Substitutions in a minibinder against a Listeria phage gp6-like head-tail connector protein

The target, the gp6-like connector protein: MEIEVIKNHLKVEHEFDDALISQIYLPTAQSEIKGAVTFQDDNSFFENRPTFNTAVLLLLGHYYENRKATSLNNMNEIPFGVDSLIQRLRGEYSKWKLDNSTQE

The starting binder, 89 residues long: NILELLEKYQKKFLKIAKEEPDGDKIILKEIAKLVKSGEVSKKVGILLIESAISDYWSMWYMAKKRNSKKAKELKKKVDFMKKVLKKAQ

The site on the target includes a helical stretch from Q87 to S101, a second helical patch around E32, G35 and A36, and the loop that carries T38, F39 and Q40. The binder meets it mainly with helices 1 and 3, while helix 4 reaches the loop.

Every structure here is computed, and every verdict on binding comes from a predicted score for the interface, not from measurement. Each candidate is made from, and compared with, the best design so far, called the reference. Substitutions are always in the binder.

1. What does L3F do to the starting design? The predicted effect is negative. In helix 1, L3 rests against target G91, E92 and K95, but with phenylalanine there the model cannot place the binder with confidence. A rigid aromatic ring may be too bulky for a spot so close to the target helix.

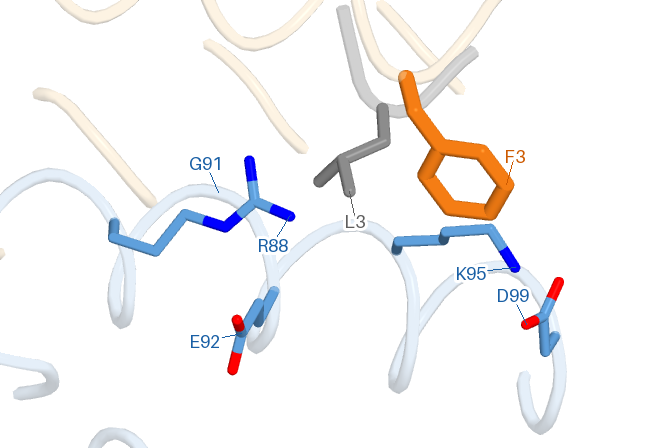
L3F is laid onto the earlier pose near target G91, E92 and K95, with the old side chain gray, the new one orange and target residues blue. Here and below, any dashes link polar atoms that lie close in one sampled model; the text goes by what most predictions agree on, which may be fewer bonds.

2. How does I2R/D55A compare with the reference? It is expected to be a weaker binder. I2 in helix 1 lies against target K95 and L98, and D55 in helix 3 forms a salt bridge with target R90. The candidate has no reliable docked structure. Arginine brings positive charge near a lysine, and alanine cannot form the bridge, so either substitution could be responsible.

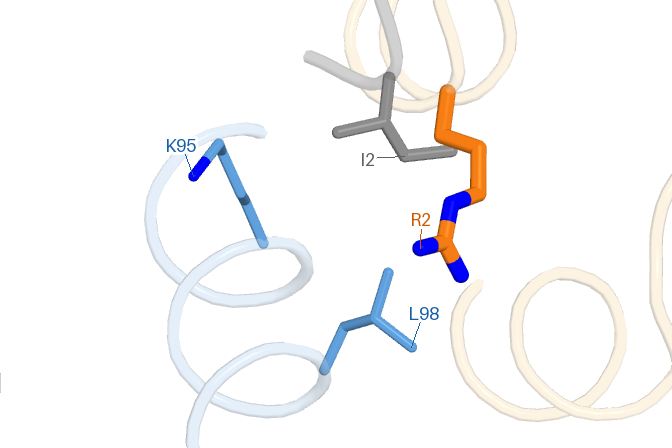
I2R is laid onto the earlier pose beside target K95 and L98.

3. What follows from D55E? The result is a predicted loss. Glutamate keeps the charge that D55 offers target R90, yet the binder's placement becomes uncertain. The salt bridge may depend on reach as well as charge, with the extra methylene carrying the carboxylate out of position.

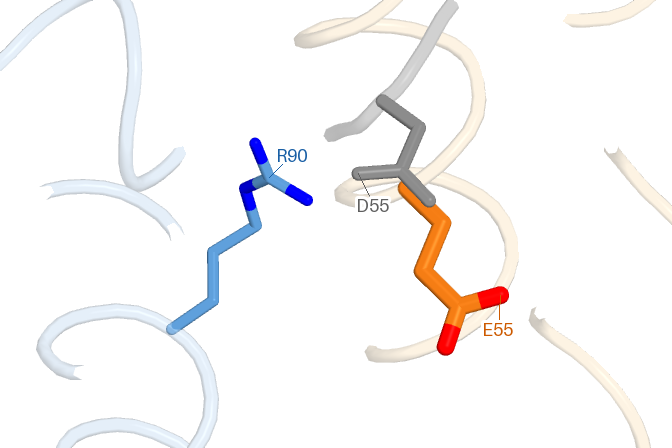
D55E is shown with target R90.

4. Is E50I more or less likely to bind? It is less likely to, by the model. E50 in helix 3 pairs with target K97 in a salt bridge, which isoleucine cannot make, and no dependable complex emerges. A hydrocarbon side chain probably suits this charged neighbor poorly.

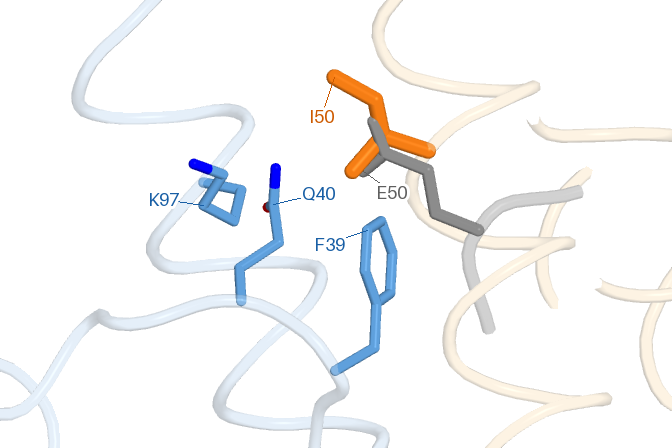
E50I appears beside target F39, Q40 and K97.

5. How does E50D fare at the same position? It is far inferior by the score, and its binding geometry is unresolved. Aspartate is still acidic but may be too short to reach target K97 as E50 does. The contacts do not explain why this loss is larger than the one with isoleucine.

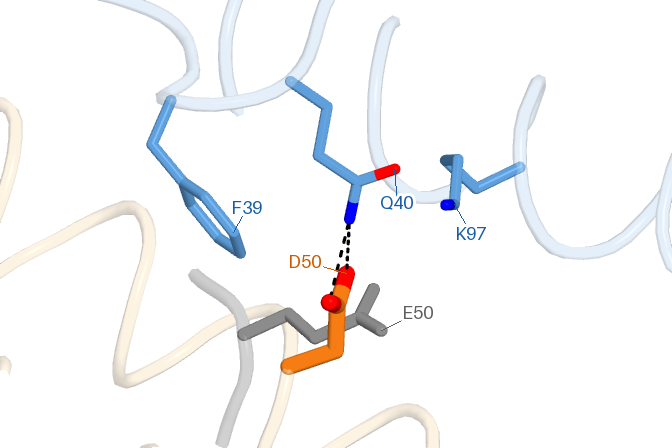
E50D appears beside target F39, Q40 and K97.

6. What is the effect of I53L? It is predicted to be negative. I53 in helix 3 sits against the ring of target F39, whereas the leucine candidate cannot be positioned reliably. The two side chains have the same size and similar hydrophobicity, which suggests that the location of the branch matters here.

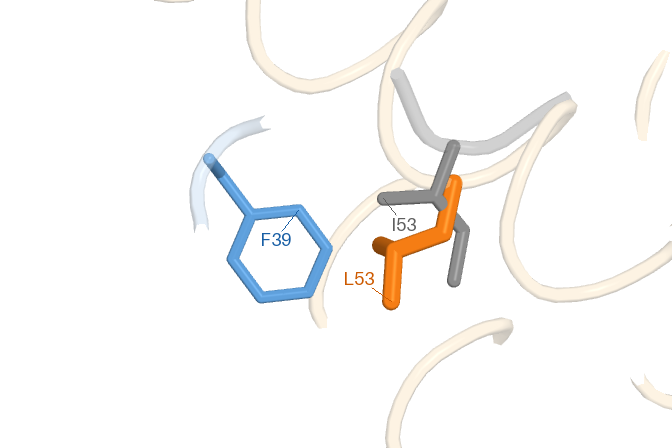
I53L is shown next to target F39.

7. Does E7T change the outlook? Yes, a weaker binder is expected. E7 in helix 1 lies along target R88 and forms a salt bridge with it. Threonine leaves the model unsure of the complex. It is shorter, uncharged and less favorable in a helix, and any of these could contribute.

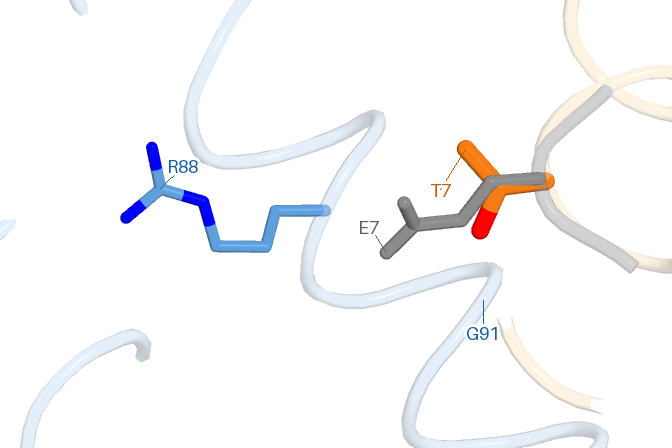
E7T is drawn with target R88 and G91.

8. Where does L3W stand against the reference? It is inferior by the score. The fit of L3 against target G91, E92 and K95 gives way to an uncertain arrangement. Since phenylalanine also brings a loss, the likely lesson is that this position has little room for aromatic rings.

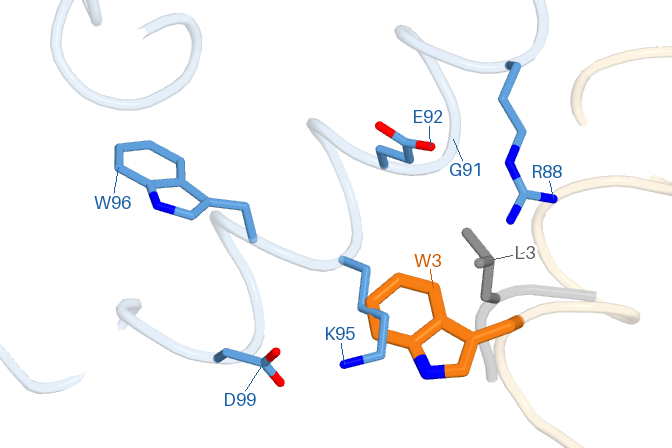
L3W is overlaid on the earlier pose among target G91, E92, K95 and W96.

9. What happens with I2Q? Binding becomes less likely, by the model. I2 touches target L98 and K95, whose side chain has a long hydrocarbon stem, and the glutamine candidate yields no trustworthy placement. A polar amide is probably a poor replacement for that nonpolar contact. The starting design is still the reference.

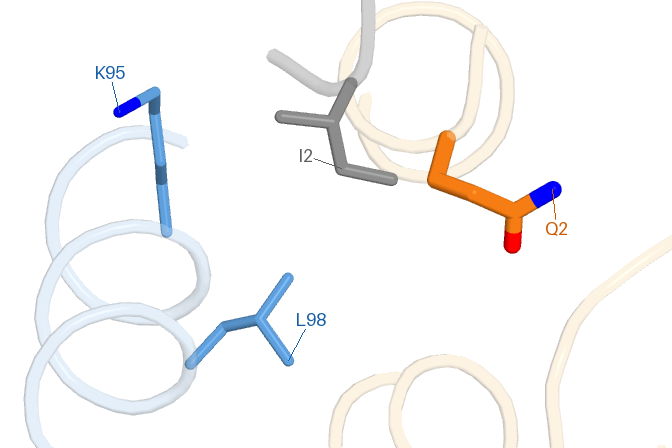
I2Q is overlaid on the earlier pose beside target K95 and L98.

10. How does S58N fare? It brings a predicted gain and becomes the reference. S58 in helix 3 rests on target A36, while N58 only grazes target G35 and A36. Elsewhere, binder E7 stops packing against target R88. An amide could suit the backbone exposed around glycine and alanine, but the modelled contacts do not account for the gain.

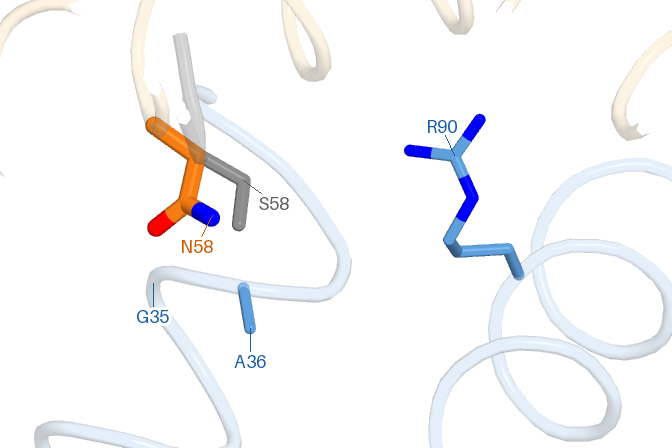
S58N is shown with target G35, A36 and R90.

11. What does K82T do to this new reference? It causes a large predicted loss. K82 reaches from helix 4 to lie against target F39, and with threonine the model finds no convincing way to seat the binder. Lost contact with the ring, or a short polar residue unsettling the helix, could be the cause.

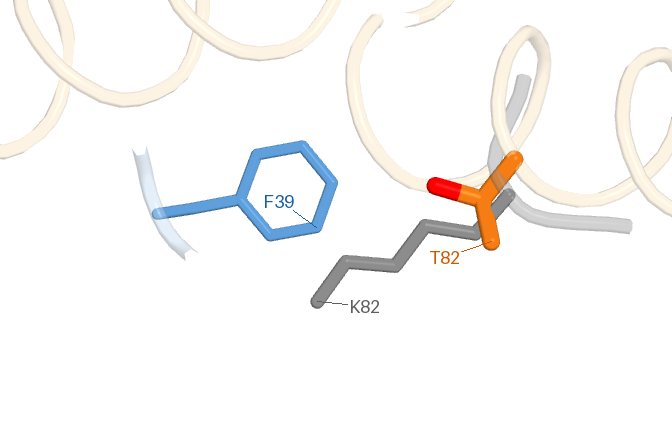
K82T is drawn near target F39.

12. Is M62H expected to be a stronger or a weaker binder? The prediction is a stronger one, and H62 is carried forward alongside N58. In helix 3, M62 only brushes target E32 and N76, whereas histidine forms a hydrogen bond with that glutamate. A hydrogen-bond donor plausibly suits this polar patch better than methionine does.

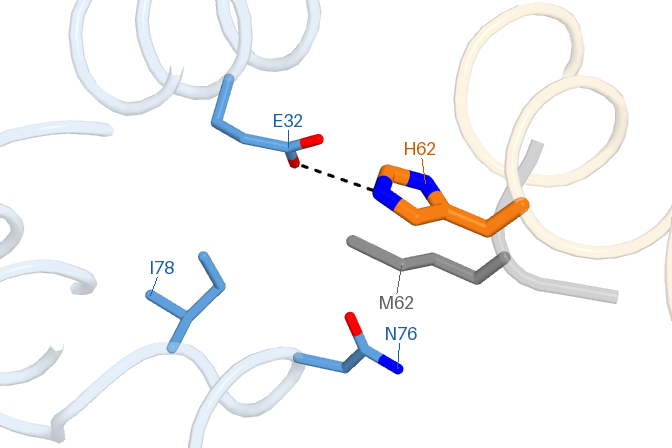
M62H appears with target E32, N76 and I78.

13. What comes of E50Y/S54T? The predicted effect is strongly negative. In the reference, E50 bridges to target K97, while S54 in helix 3 touches target T38 and hydrogen-bonds to the backbone of target F39. The candidate's own contacts cannot be trusted. The earlier losses at position 50 make tyrosine the likelier cause, although this pair does not separate the two substitutions.

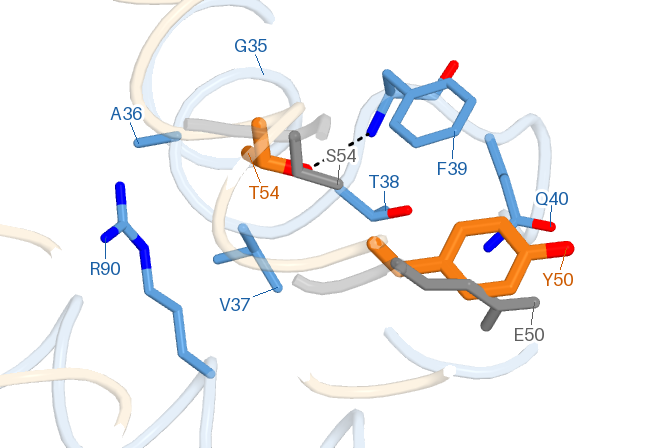
E50Y/S54T is shown near target T38, F39, Q40 and R90.

14. How does S54T/K82I compare? It is superior by the score, and both substitutions join the reference. T54 keeps serine's contact with target T38 and its hydrogen bond to the target F39 backbone. I82 gives up lysine's contact with that phenylalanine and has no lasting partner on the target. Binder E50 gains a hydrogen bond to target Q40, while target R90 loses contacts with binder L14, S51 and the Q10 backbone. Threonine may fit the loop more snugly, or isoleucine may steady the binder's fold, but neither can be credited alone.

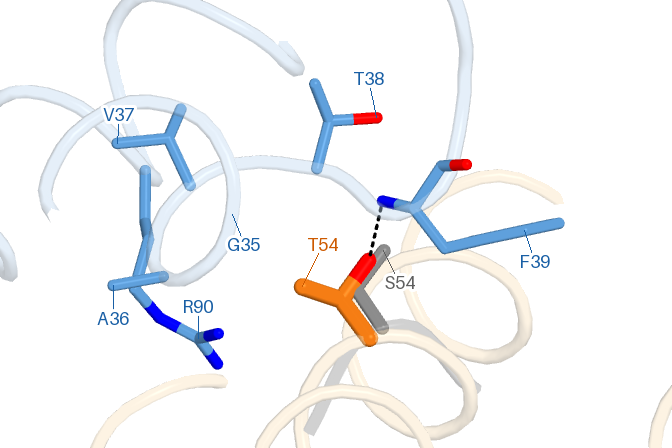
S54T is drawn with target G35 through F39 and R90.

15. What does I2D bring? It brings a predicted loss. I2 contacts both K95 and L98 of the target, but aspartate retains only the leucine. Along helix 1, L3 leaves target G91, L6 leaves target K95, and Q10 loses its bond to the target R90 backbone. New contacts, including a hydrogen bond from binder N58 to the target G35 backbone, apparently do not compensate. As with glutamine, the result suggests a preference for a nonpolar residue here.

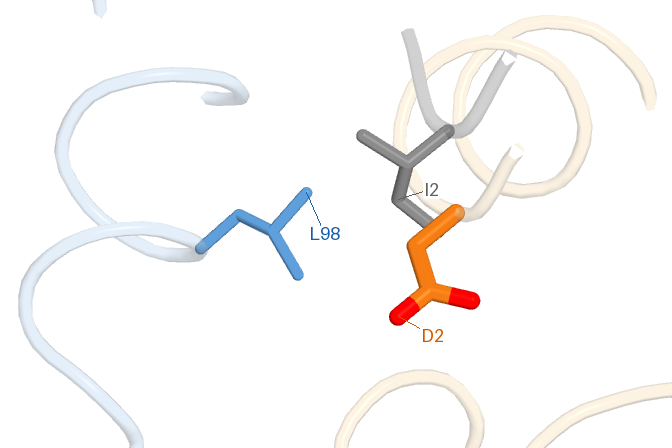
I2D is shown beside target L98, with the old binder laid onto the new pose.

16. How does the model respond to L6F? The prediction is essentially unchanged, so the reference keeps L6. This helix 1 leucine lies against target S94 and K95, and phenylalanine extends the contact to target L98. Other contacts shift both ways: binder V44 replaces K43 against target L98, for example, and binder N58 bonds to the target G35 backbone, while binder H62 loses its bond to target E32. The gains and losses may simply cancel.

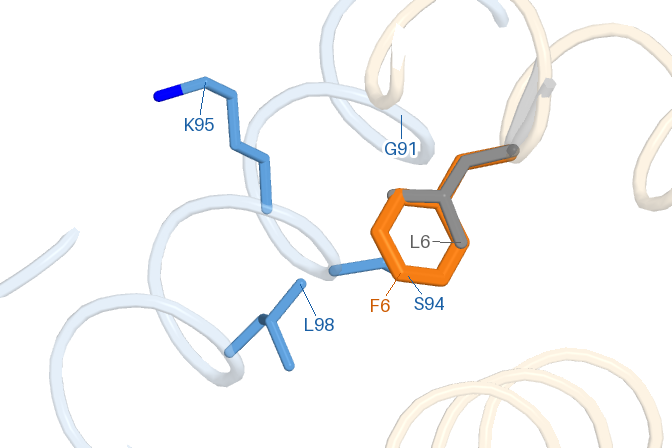
L6F appears among target G91, S94, K95 and L98.

17. What is the outcome of I53F/W57S? The candidate is far less likely to bind, by the model. In helix 3, I53 and W57 both lie against target F39, and the tryptophan also covers target G35. Afterward, F53 has no persistent contact and S57 touches only target F39. Binder T54 also loses its hydrogen bond to the loop, and binder K65 its salt bridge with target E32. Thinner hydrophobic cover around the loop is a likely cause, though each substitution's share is unknown.

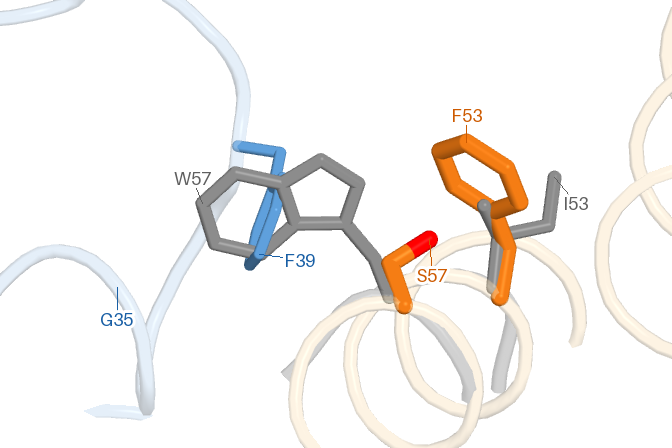
I53F/W57S is shown with target G35 and F39.

18. Where does K65R stand? It is about level by the score, and the reference keeps K65. This helix 3 lysine forms a salt bridge with target E32 and a hydrogen bond with target N76, whereas arginine only skims the asparagine. A salt bridge appears between binder E7 and target R88, which may offset what is lost.

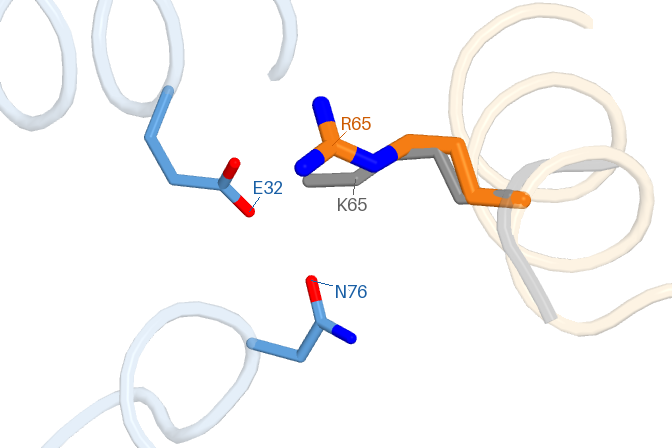
K65R is drawn beside target E32 and N76.

The best design overall is candidate 14, which carries S54T/S58N/M62H/K82I. It is far superior to the start by the score, and its interface is predicted with confidence.

Its sequence: NILELLEKYQKKFLKIAKEEPDGDKIILKEIAKLVKSGEVSKKVGILLIESAITDYWNMWYHAKKRNSKKAKELKKKVDFMIKVLKKAQ

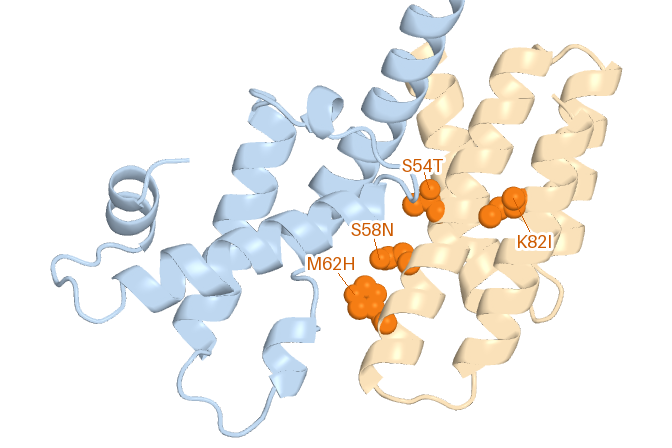
The whole final complex shows the target in pale blue and the binder in pale orange, with side chains that differ from the start as orange spheres.

Along the target helix that carries R90 to L98, the predictions favor aliphatic side chains at binder positions 2 and 3. Polar or charged residues at 2 and aromatic rings at 3 are best avoided, while position 6 accepts leucine or phenylalanine. Glutamate is preferred to threonine at 7, although its salt bridge is absent from the final model. Binder Q10, K43 and L47 also contact this helix, but no candidate tests them.

For the target's basic residues, the predictions favor acids of a particular length: binder E50 for target K97 and binder D55 for target R90. Even exchanging one acid for the other brings a predicted loss. Around target T38 and F39, they favor keeping the binder's hydrophobic I53 and W57, with a small residue at 54 that can hydrogen-bond to the loop backbone. Binder T54 and I82 are supported only as a pair, and threonine at 82 is disfavored where tested.

Toward target A36 and E32, the predictions favor polar side chains on the binder: asparagine at 58, histidine at 62, and either lysine or arginine at 65.